# Editing an antibody against a heavy-metal-associated domain

The surface this antibody Fv covers is a short, cysteine-bearing loop and the helical and strand residues around it. The target is a heavy-metal-associated domain-containing protein from Gemmatimonadota. All structures and binding effects here come from computation, not measurement.

Target: METARLKIGGMTCGHCVETVEKVLQNQGGVRNATVHLDSGAADVEYDAGSIAPEQLIAAVEAEGYTAAIGGNSAGGAR

Starting design: VH: EVQLQQSGAELVKAGASVKLSCPASGLTDTFSSSHWVKQRPEQGLEWIGRIDLETGKTKFDPKFQGKATITADTSSNTAYLQLSSLTSEDTAVYYCARQDYLGLHYWGQGTTLTVSS VL: DIQMTQSSSSFSVSLGDRVTITCKATEDIKKYLAWYQQKPGSAPRLLISGASKLETGVPSRFSGSGSGKDYTLSITSLQTEDVATYYCQQLYGETMTFGGGTKLEIK

In silico complex, binder last:
């Protein structure tokens, strides 16, 4: 399991937060998705053998938001 | 320090259009949205709509669809409200506000619009 | 769209009173509710966000509570500077509607 942090734009309402969480959690290979409205970010635990971060971004963008890979420490997630 | 310095009072004839501005200073968060709120004399607050400053997407209360247009210029950190086909019902104070997290934390001083016949 | 109702448009109050202002939504807004104070001639001021979070600089005599469709703003030991109109706003839906307002007036 790996963790990706996504920066999400356009997420300004409670329904918006729930939509993004549901979309991410419904992707095959995602174990958990937590959306943080205060930082405009989502933390996603996923099976890298099943899904890539680019697919997570595409799922969020299909709902009308923007998404990008955000803040990793140098040398990746350890 | 965050400041929203709204444009000055407007006196405009019925049937015309008007564009109100809300330049902001002191904001560093690009994820905020800009909101416009109407308040008629001695009346409550009416939410007009918002623009997401990162995506440019807008949402409006259905009551203002076709009446109001919201735009922004990110280079000048300014939001705009345009009102078309003005009537006496558009006479009000118009506030701009910036959302921070779960509330409208920053408010302009309001712009008084008077629509004359 | 989600509508917000403040059942009382005004209250007559005395200094030192405990005042409770209510706000009801037409659907569950999951605590995505803000409270604002507005004095004549001034812009609204955010008091409470997330139904219960007291914003910085707001006196501790203010508090918010509620869940689902039903929310309250409470003021303990009312002061002269608390005489104002109070609005709720839901931020759950994409159209962020206000309640009609509740004005506090001194007896």
């Amino acid at each position: 399991m790996e963790t990706a942090r996504l920066k999400i734009g356009g997420m300004t309402c409670g329904h918006c937060v729930e939509t993004v969480e549901k979309v991410l959690q419904n992707q095959g290979g995602v174990r958990n998705a937590t959306v943080h409205l205060d930082s405009g970010a989502a933390d996603v635990e996923y099976d890298a053998g099943s899904i890539a971060p680019e697919q997570l971004i595409a799922a969020v963008e299909a709902e009308g938001y923007t998404a990008a890979i955000g803040g990793n420490s140098a040398g990746g997630a350890r | 320090e965050v400041q929203l310095q709204q444009s000055g009072a407007e006196l405009v004839k019925a049937g015309a259009s008007v564009k109100l501005s809300c330049p902001a200073s002191g904001l560093t968060d690009t994820f905020s949205s800009s909101h416009w709120v109407k308040q008629r004399p001695e009346q409550g607050l009416e939410w007009i709509g918002r623009i997401d400053l990162e995506t440019g997407k807008t949402k409006f209360d259905p009551k203002f669809q076709g009446k109001a247009t919201i735009t922004a210029d990110t280079s000048s950190n300014t939001a705009y409200l345009q009102l078309s086909s003005l009537t006496s019902e558009d006479t009000a104070v118009y506030y701009c506000a910036r959302q921070d997290y779960l509330g409208l934390h920053y408010w302009g001083q309001g712009t008084t619009l008077t629509v004359s016949s | 769209d989600i509508q917000m109702t403040q059942s009382s448009s005004s209250f007559s109050v005395s200094l030192g009173d405990r005042v409770t202002i209510t706000c009801k939504a037409t659907e569950d807004i999951k605590k995505y509710l803000a409270w604002y104070q507005q004095k004549p001639g001034s812009a609204p001021r955010l008091l409470i966000s997330g139904a219960s979070k007291l914003e910085t600089g707001v006196p501790s005599r203010f508090s918010g509570s509620g869940s689902g469709k039903d929310y309250t703003l409470s003021i303990t030991s009312l002061q002269t500077e608390d005489v104002a109109t109070y609005y709720c706003q839901q931020l759950y839906g994409e159209t962020m509607t206000f309640g009609g307002g509740t004005k506090l007036e001194i007896k």

Numbering runs sequentially along each chain. Binder residues carry VH or VL, and unprefixed residues are the target's. The parent is the best design so far.

## Mutant 1

Q: VH S33 grazes T12, and VH K57 hydrogen-bonds to the G64 backbone. Which way does predicted binding move with VH S33D + VH K57P?

A: Downward. No reliable pose emerges. Proline cannot donate lysine's hydrogen bond, which may contribute.

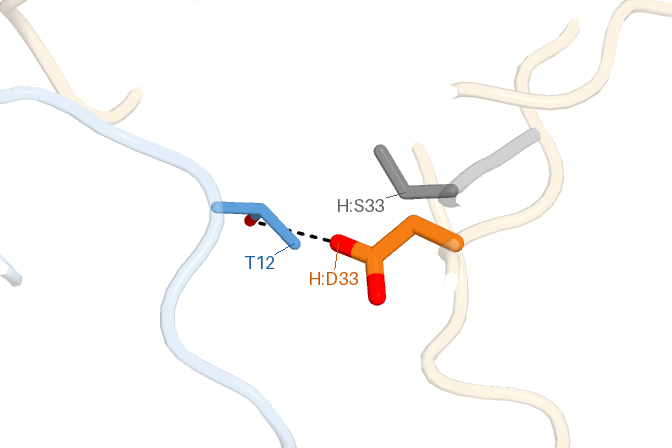
VH S33D beside T12, with the old side chain gray, the new one orange and the target blue. Dashes in these pictures mark polar contacts in a single prediction; the description keeps to bonds found in a majority of the models.

## Mutant 2

Q: VH S33 grazes T12 and VH R50 hydrogen-bonds to it. VL Y92 makes backbone hydrogen bonds with G14 and H15, lies against both, and hydrogen-bonds to E18. Is VH S33A + VH R50I + VL Y92V predicted to hold on as well as the parent?

A: No, far less well. The pose is uncertain, though losing polar partners for both T12 and E18 is a plausible cause.

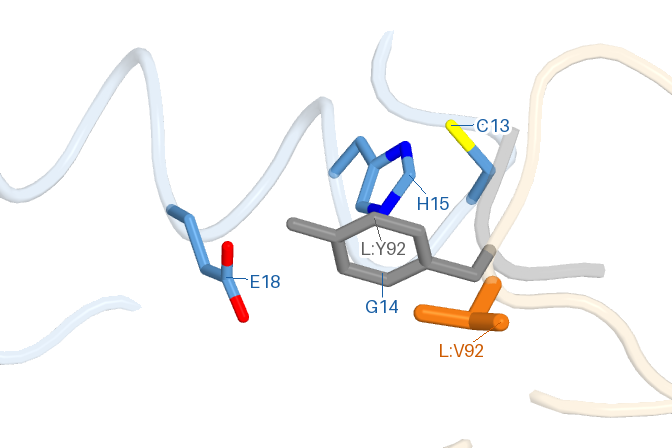
VL Y92V with C13, G14, H15 and E18.

## Mutant 3

Q: VH Y101 rests on L37 and D38, while VL G93 skims C13. Does VH Y101G + VL G93S sacrifice predicted strength?

A: No, strength improves, and this becomes the parent. Both new residues make only light contact, but VH E54 gains a hydrogen bond to T66, VL Y32 reaches L37, and VL M96 meets T12. Removing the ring may let the domain settle differently.

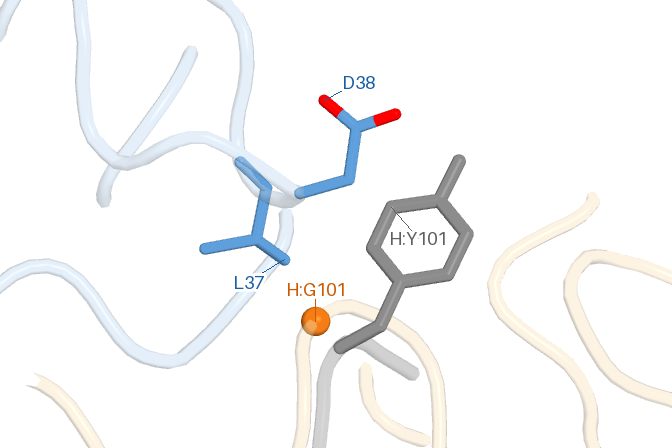
VH Y101G with L37 and D38.

## Mutant 4

Q: VH G101 brushes L37 and D38, and VL Y92 engages G14, H15 and E18. I need to match the parent. Is VH G101H + VL Y92N expected to clear that bar?

A: No, it falls short. Histidine contacts L37, D38 and S39 and hydrogen-bonds to the D38 backbone. Asparagine keeps the backbone bonds but loses tyrosine's packing and its bond to E18, which may outweigh those gains.

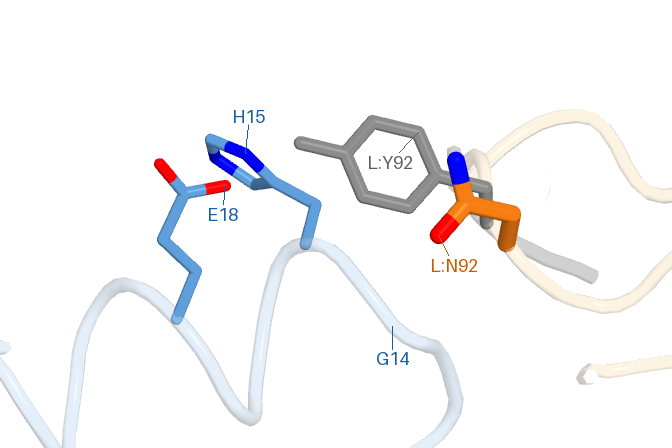
VL Y92N with G14, H15 and E18.

## Mutant 5

Q: VL Y32 covers G14 and L37, and VL L91 bonds to G14 backbone to backbone. Where does VL Y32S + VL L91F take predicted binding?

A: Sharply downward. Phenylalanine keeps the backbone bond, but serine only grazes G14. The bonds from VH E54 to T66 and VL Y92 to G14 disappear. Glycine leaves a bare surface that probably suits a flat ring.

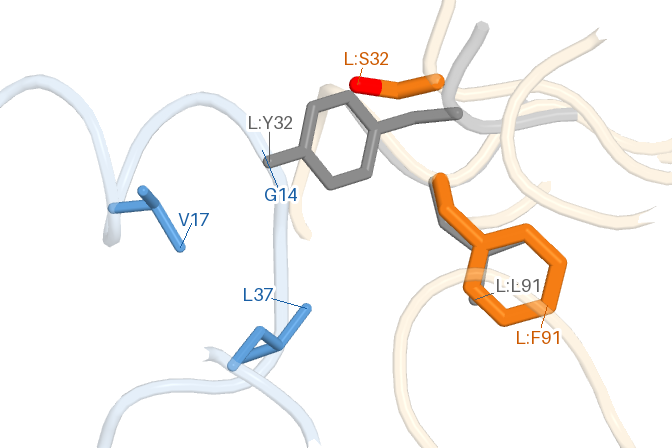
VL Y32S and VL L91F with G14, V17 and L37.

## Mutant 6

Q: VH D52 touches G10 and hydrogen-bonds to its backbone, VH E54 bonds to T66, and VH T55 skims G9, G10 and T66. Does VH D52P + VH E54F + VH T55N keep the parent's modelled hold?

A: No, it holds on far less well. Phenylalanine covers G9, G10 and T66, and asparagine bonds to the G64 backbone. However, proline makes no stable contact and may distort the loop, and VL Y92 stops packing against H15.

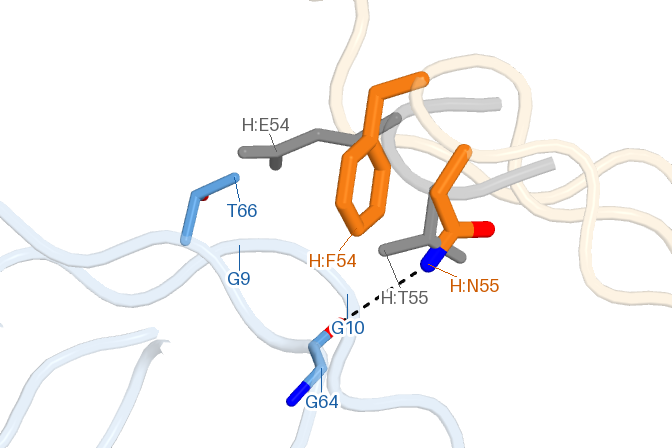
VH E54F and VH T55N with G9, G10, G64 and T66, the old binder overlaid on the new pose.

## Mutant 7

Q: VL Y32 lies on G14 and L37, and VL Y92 engages G14, H15 and E18. Does VL Y32D + VL Y92L cost predicted strength?

A: Yes, a great deal, and no pose is dependable. Removing both rings around G14 probably strips away important packing, and leucine cannot hydrogen-bond to E18's side chain.

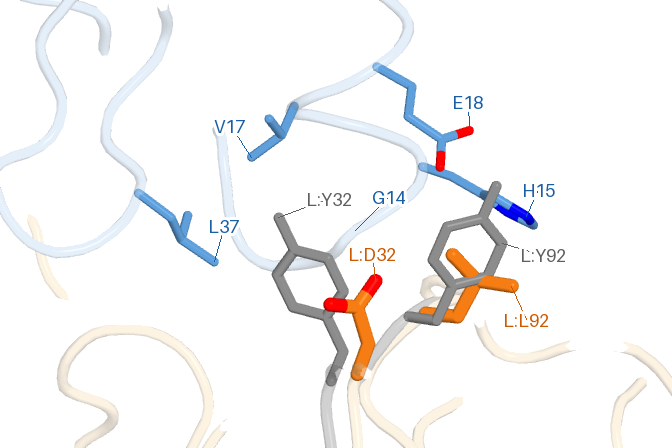
VL Y32D and VL Y92L with G14, H15, V17, E18 and L37.

## Mutant 8

Q: VH D52 bonds to the G10 backbone, and VL K30 forms a salt bridge with E18. Is VH D52W + VL K30L predicted to be at least as good as the parent?

A: No, it falls short. Tryptophan spreads over G9, G10 and T12, while leucine hardly reaches E18. The added packing apparently cannot repay the lost polar interactions.

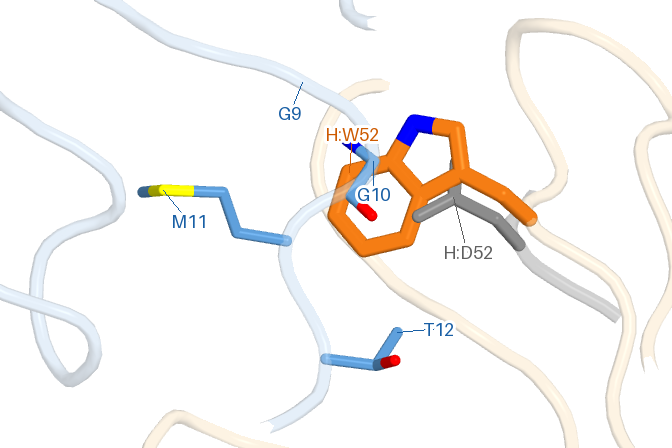
VH D52W with G9, G10, M11 and T12.

## Mutant 9

Q: VH T55 skims G9, G10 and T66, and VL S93 skims C13. Which direction does computed binding take with VH T55W + VL S93N?

A: Downward. Asparagine's contact stays light. Tryptophan settles on G9 and T66, but VH E54 loses its bond to T66, perhaps crowded out by the ring.

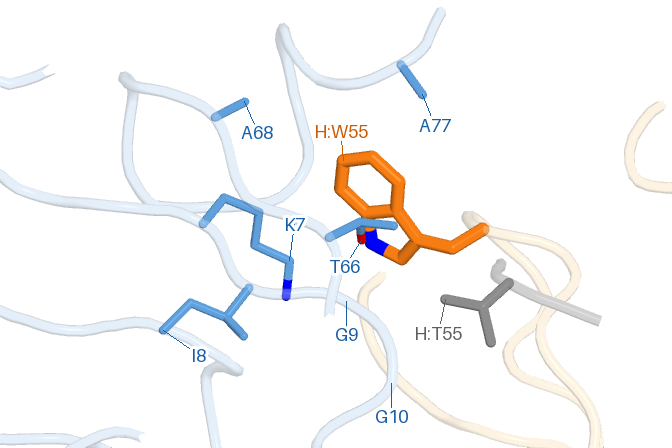
VH T55W with K7, G9, G10 and T66.

## Mutant 10

Q: VH Q99 bonds to the T12 backbone, VH L102 rests on L37, and VL L91 bonds to G14. Is VH Q99Y + VH L102R + VL L91T expected to hold on as well as before?

A: No, much less well. Tyrosine contacts T12 and L37, arginine forms a salt bridge with D38, and threonine keeps the backbone bond. Losing glutamine's hydrogen bond, along with VL M96's packing on T12, may matter more.

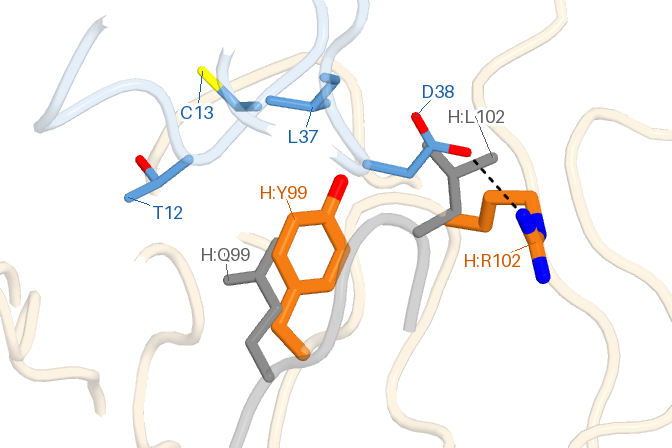
VH Q99Y and VH L102R with T12, C13, L37 and D38.

## Mutant 11

Q: VH E54 bonds to T66, and VL Y32 covers G14 and L37. Does VH E54D + VL Y32L give up predicted strength?

A: Yes, it does. The shorter acid touches G9 instead, and leucine only brushes G14 and L37, although VH K57 gains packing on G64. Greasiness alone seems a poor substitute for the ring.

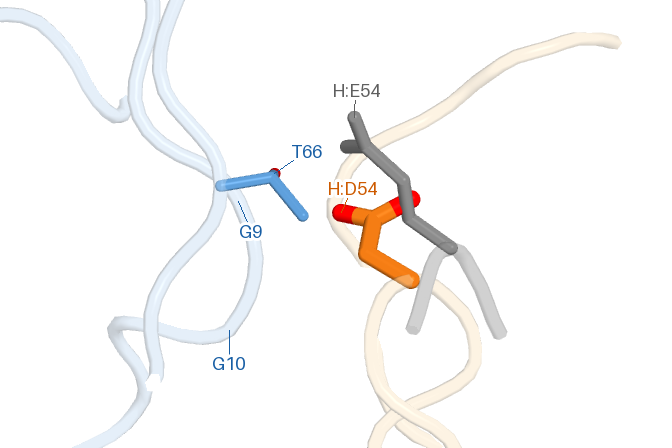
VH E54D with G9, G10 and T66.

## Mutant 12

Q: VH S33 grazes T12, and VH L102 rests on L37. My bar is the parent. Is VH S33A + VH L102E predicted to clear it?

A: Yes, it surpasses it and becomes the parent. Alanine still grazes T12, and glutamate lies against L37 and D38. The contacts do not explain the gain: two negative charges now sit close together, and VH F31 loses its packing on K7.

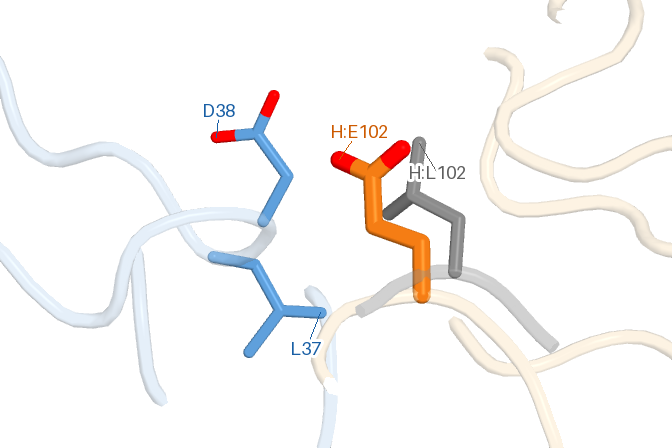
VH L102E with L37 and D38.

## Mutant 13

Q: VH R50 touches and hydrogen-bonds to T12, and VL Y92 engages G14, H15 and E18. How does predicted binding move with VH R50L + VL Y92K?

A: Upward, giving a new parent. Leucine packs against T12, and VH K59 supplies a hydrogen bond there. The new lysine keeps the backbone bonds and G14 packing and forms a salt bridge with E18. VH F31 regains K7, and VL E94 shifts from C13 to H15. Unlike valine, asparagine or leucine, lysine offers E18 both reach and opposite charge, a likely advantage.

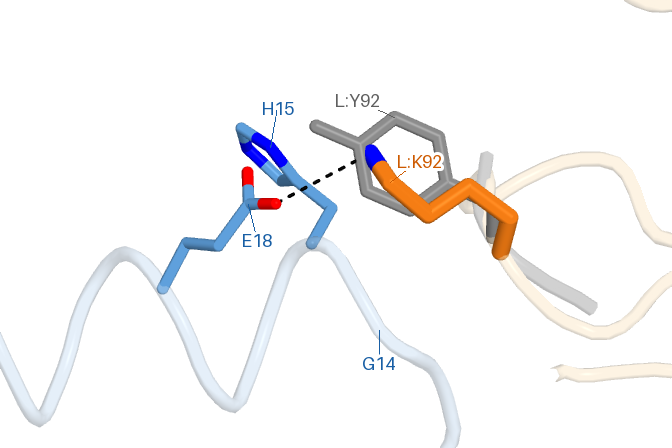
VL Y92K with G14, H15 and E18.

## Mutant 14

Q: VH S32 has no stable contact, VH D52 now only brushes G10 and T12, and VH E54 bonds to T66. Does VH S32Y + VH D52S + VH E54A hold on as well in the model?

A: Yes, and even better, so it becomes the parent. Tyrosine hydrogen-bonds to the backbones of L37, D38 and G40, serine skims G10, and alanine sits on G9. VH F31 gains a backbone bond with G10 and VL E94 regains C13, while VH K59 loses T12 and VL M96 loses C13. Small side chains may let the loops approach closely as tyrosine adds an anchor.

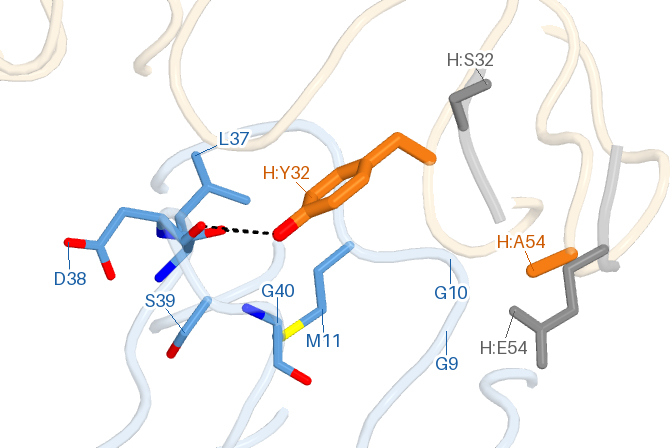
VH S32Y and VH E54A with G9, G10, L37, D38 and G40.

## Mutant 15

Q: VL Y32 covers G14 and L37, and VL L91 bonds to G14. Is predicted strength sacrificed by VL Y32D + VL L91T?

A: Yes, it is. The backbone bond survives, VL K53 gains a salt bridge with D38, and VL M96 meets C13. But aspartate only grazes G14, and VL K92 stops packing there. Uncovering G14 again looks costly.

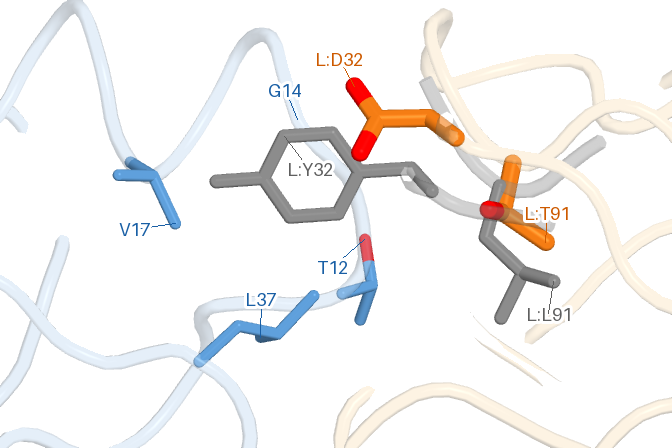
VL Y32D and VL L91T with T12, G14, V17 and L37.

## Mutant 16

Q: VH F31 rests on K7 and G9 and bonds to G10, VH L50 touches T12, and VL L91 bonds to G14. I need the parent's equal or better. Is VH F31Q + VH L50Y + VL L91F predicted to qualify?

A: No, it falls short. The new tyrosine hydrogen-bonds to T12 and the G14 bond persists, but glutamine only brushes K7 and G9, and VH Y32 loses its bonds to the target backbone. VH F31 may help position that neighbour.

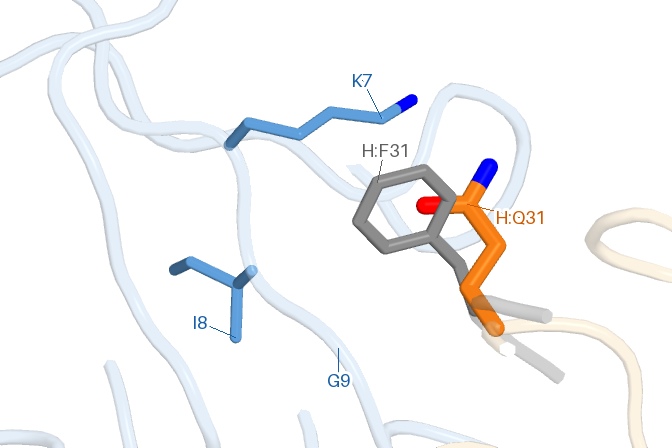
VH F31Q with K7, I8 and G9.

## What this target wants

The best design is mutant 14, predicted to bind far better than the start, with a confidently modelled interface. It carries VH S32Y + VH S33A + VH R50L + VH D52S + VH E54A + VH Y101G + VH L102E + VL Y92K + VL G93S.

Final design: VH: EVQLQQSGAELVKAGASVKLSCPASGLTDTFYASHWVKQRPEQGLEWIGLISLATGKTKFDPKFQGKATITADTSSNTAYLQLSSLTSEDTAVYYCARQDGEGLHYWGQGTTLTVSS VL: DIQMTQSSSSFSVSLGDRVTITCKATEDIKKYLAWYQQKPGSAPRLLISGASKLETGVPSRFSGSGSGKDYTLSITSLQTEDVATYYCQQLKSETMTFGGGTKLEIK

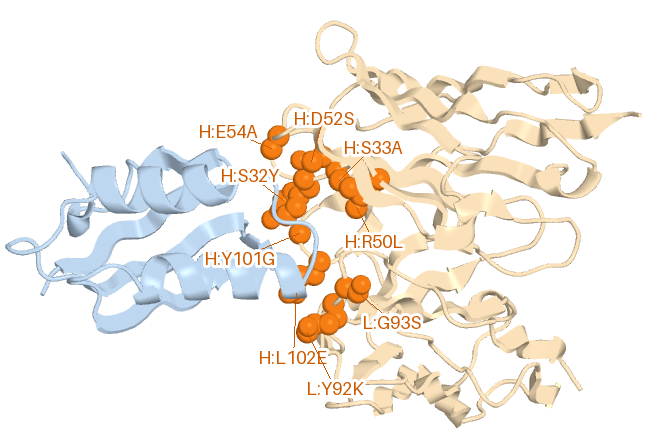
The final complex, target pale blue and binder pale orange, with changed side chains as orange spheres.

No edit is tested alone, so each preference below is an inference.

The predictions favor aromatic cover from VH F31 over K7 and G9, and from VL Y32 over G14 and L37. They favor hydrogen bonds to the target's backbone: VH Y32 to L37, D38 and G40, VH Q99 to T12, VH K57 to G64, and the main chain of VL L91 and VL K92 to the G14 and H15 stretch. E18 suits long, positive side chains, supplied by VL K30 and VL K92. T12 accepts nonpolar packing from VH L50 and VL M96, and small residues fit at VH 52, VH 54 and VH 101.

The predictions discourage prolines or added rings across VH 52 to 57, and replacing VL Y32 or VL L91. They also caution against judging by charge alone: both mutants that gain a salt bridge to D38 fare worse, while the best design keeps VH E102 beside it.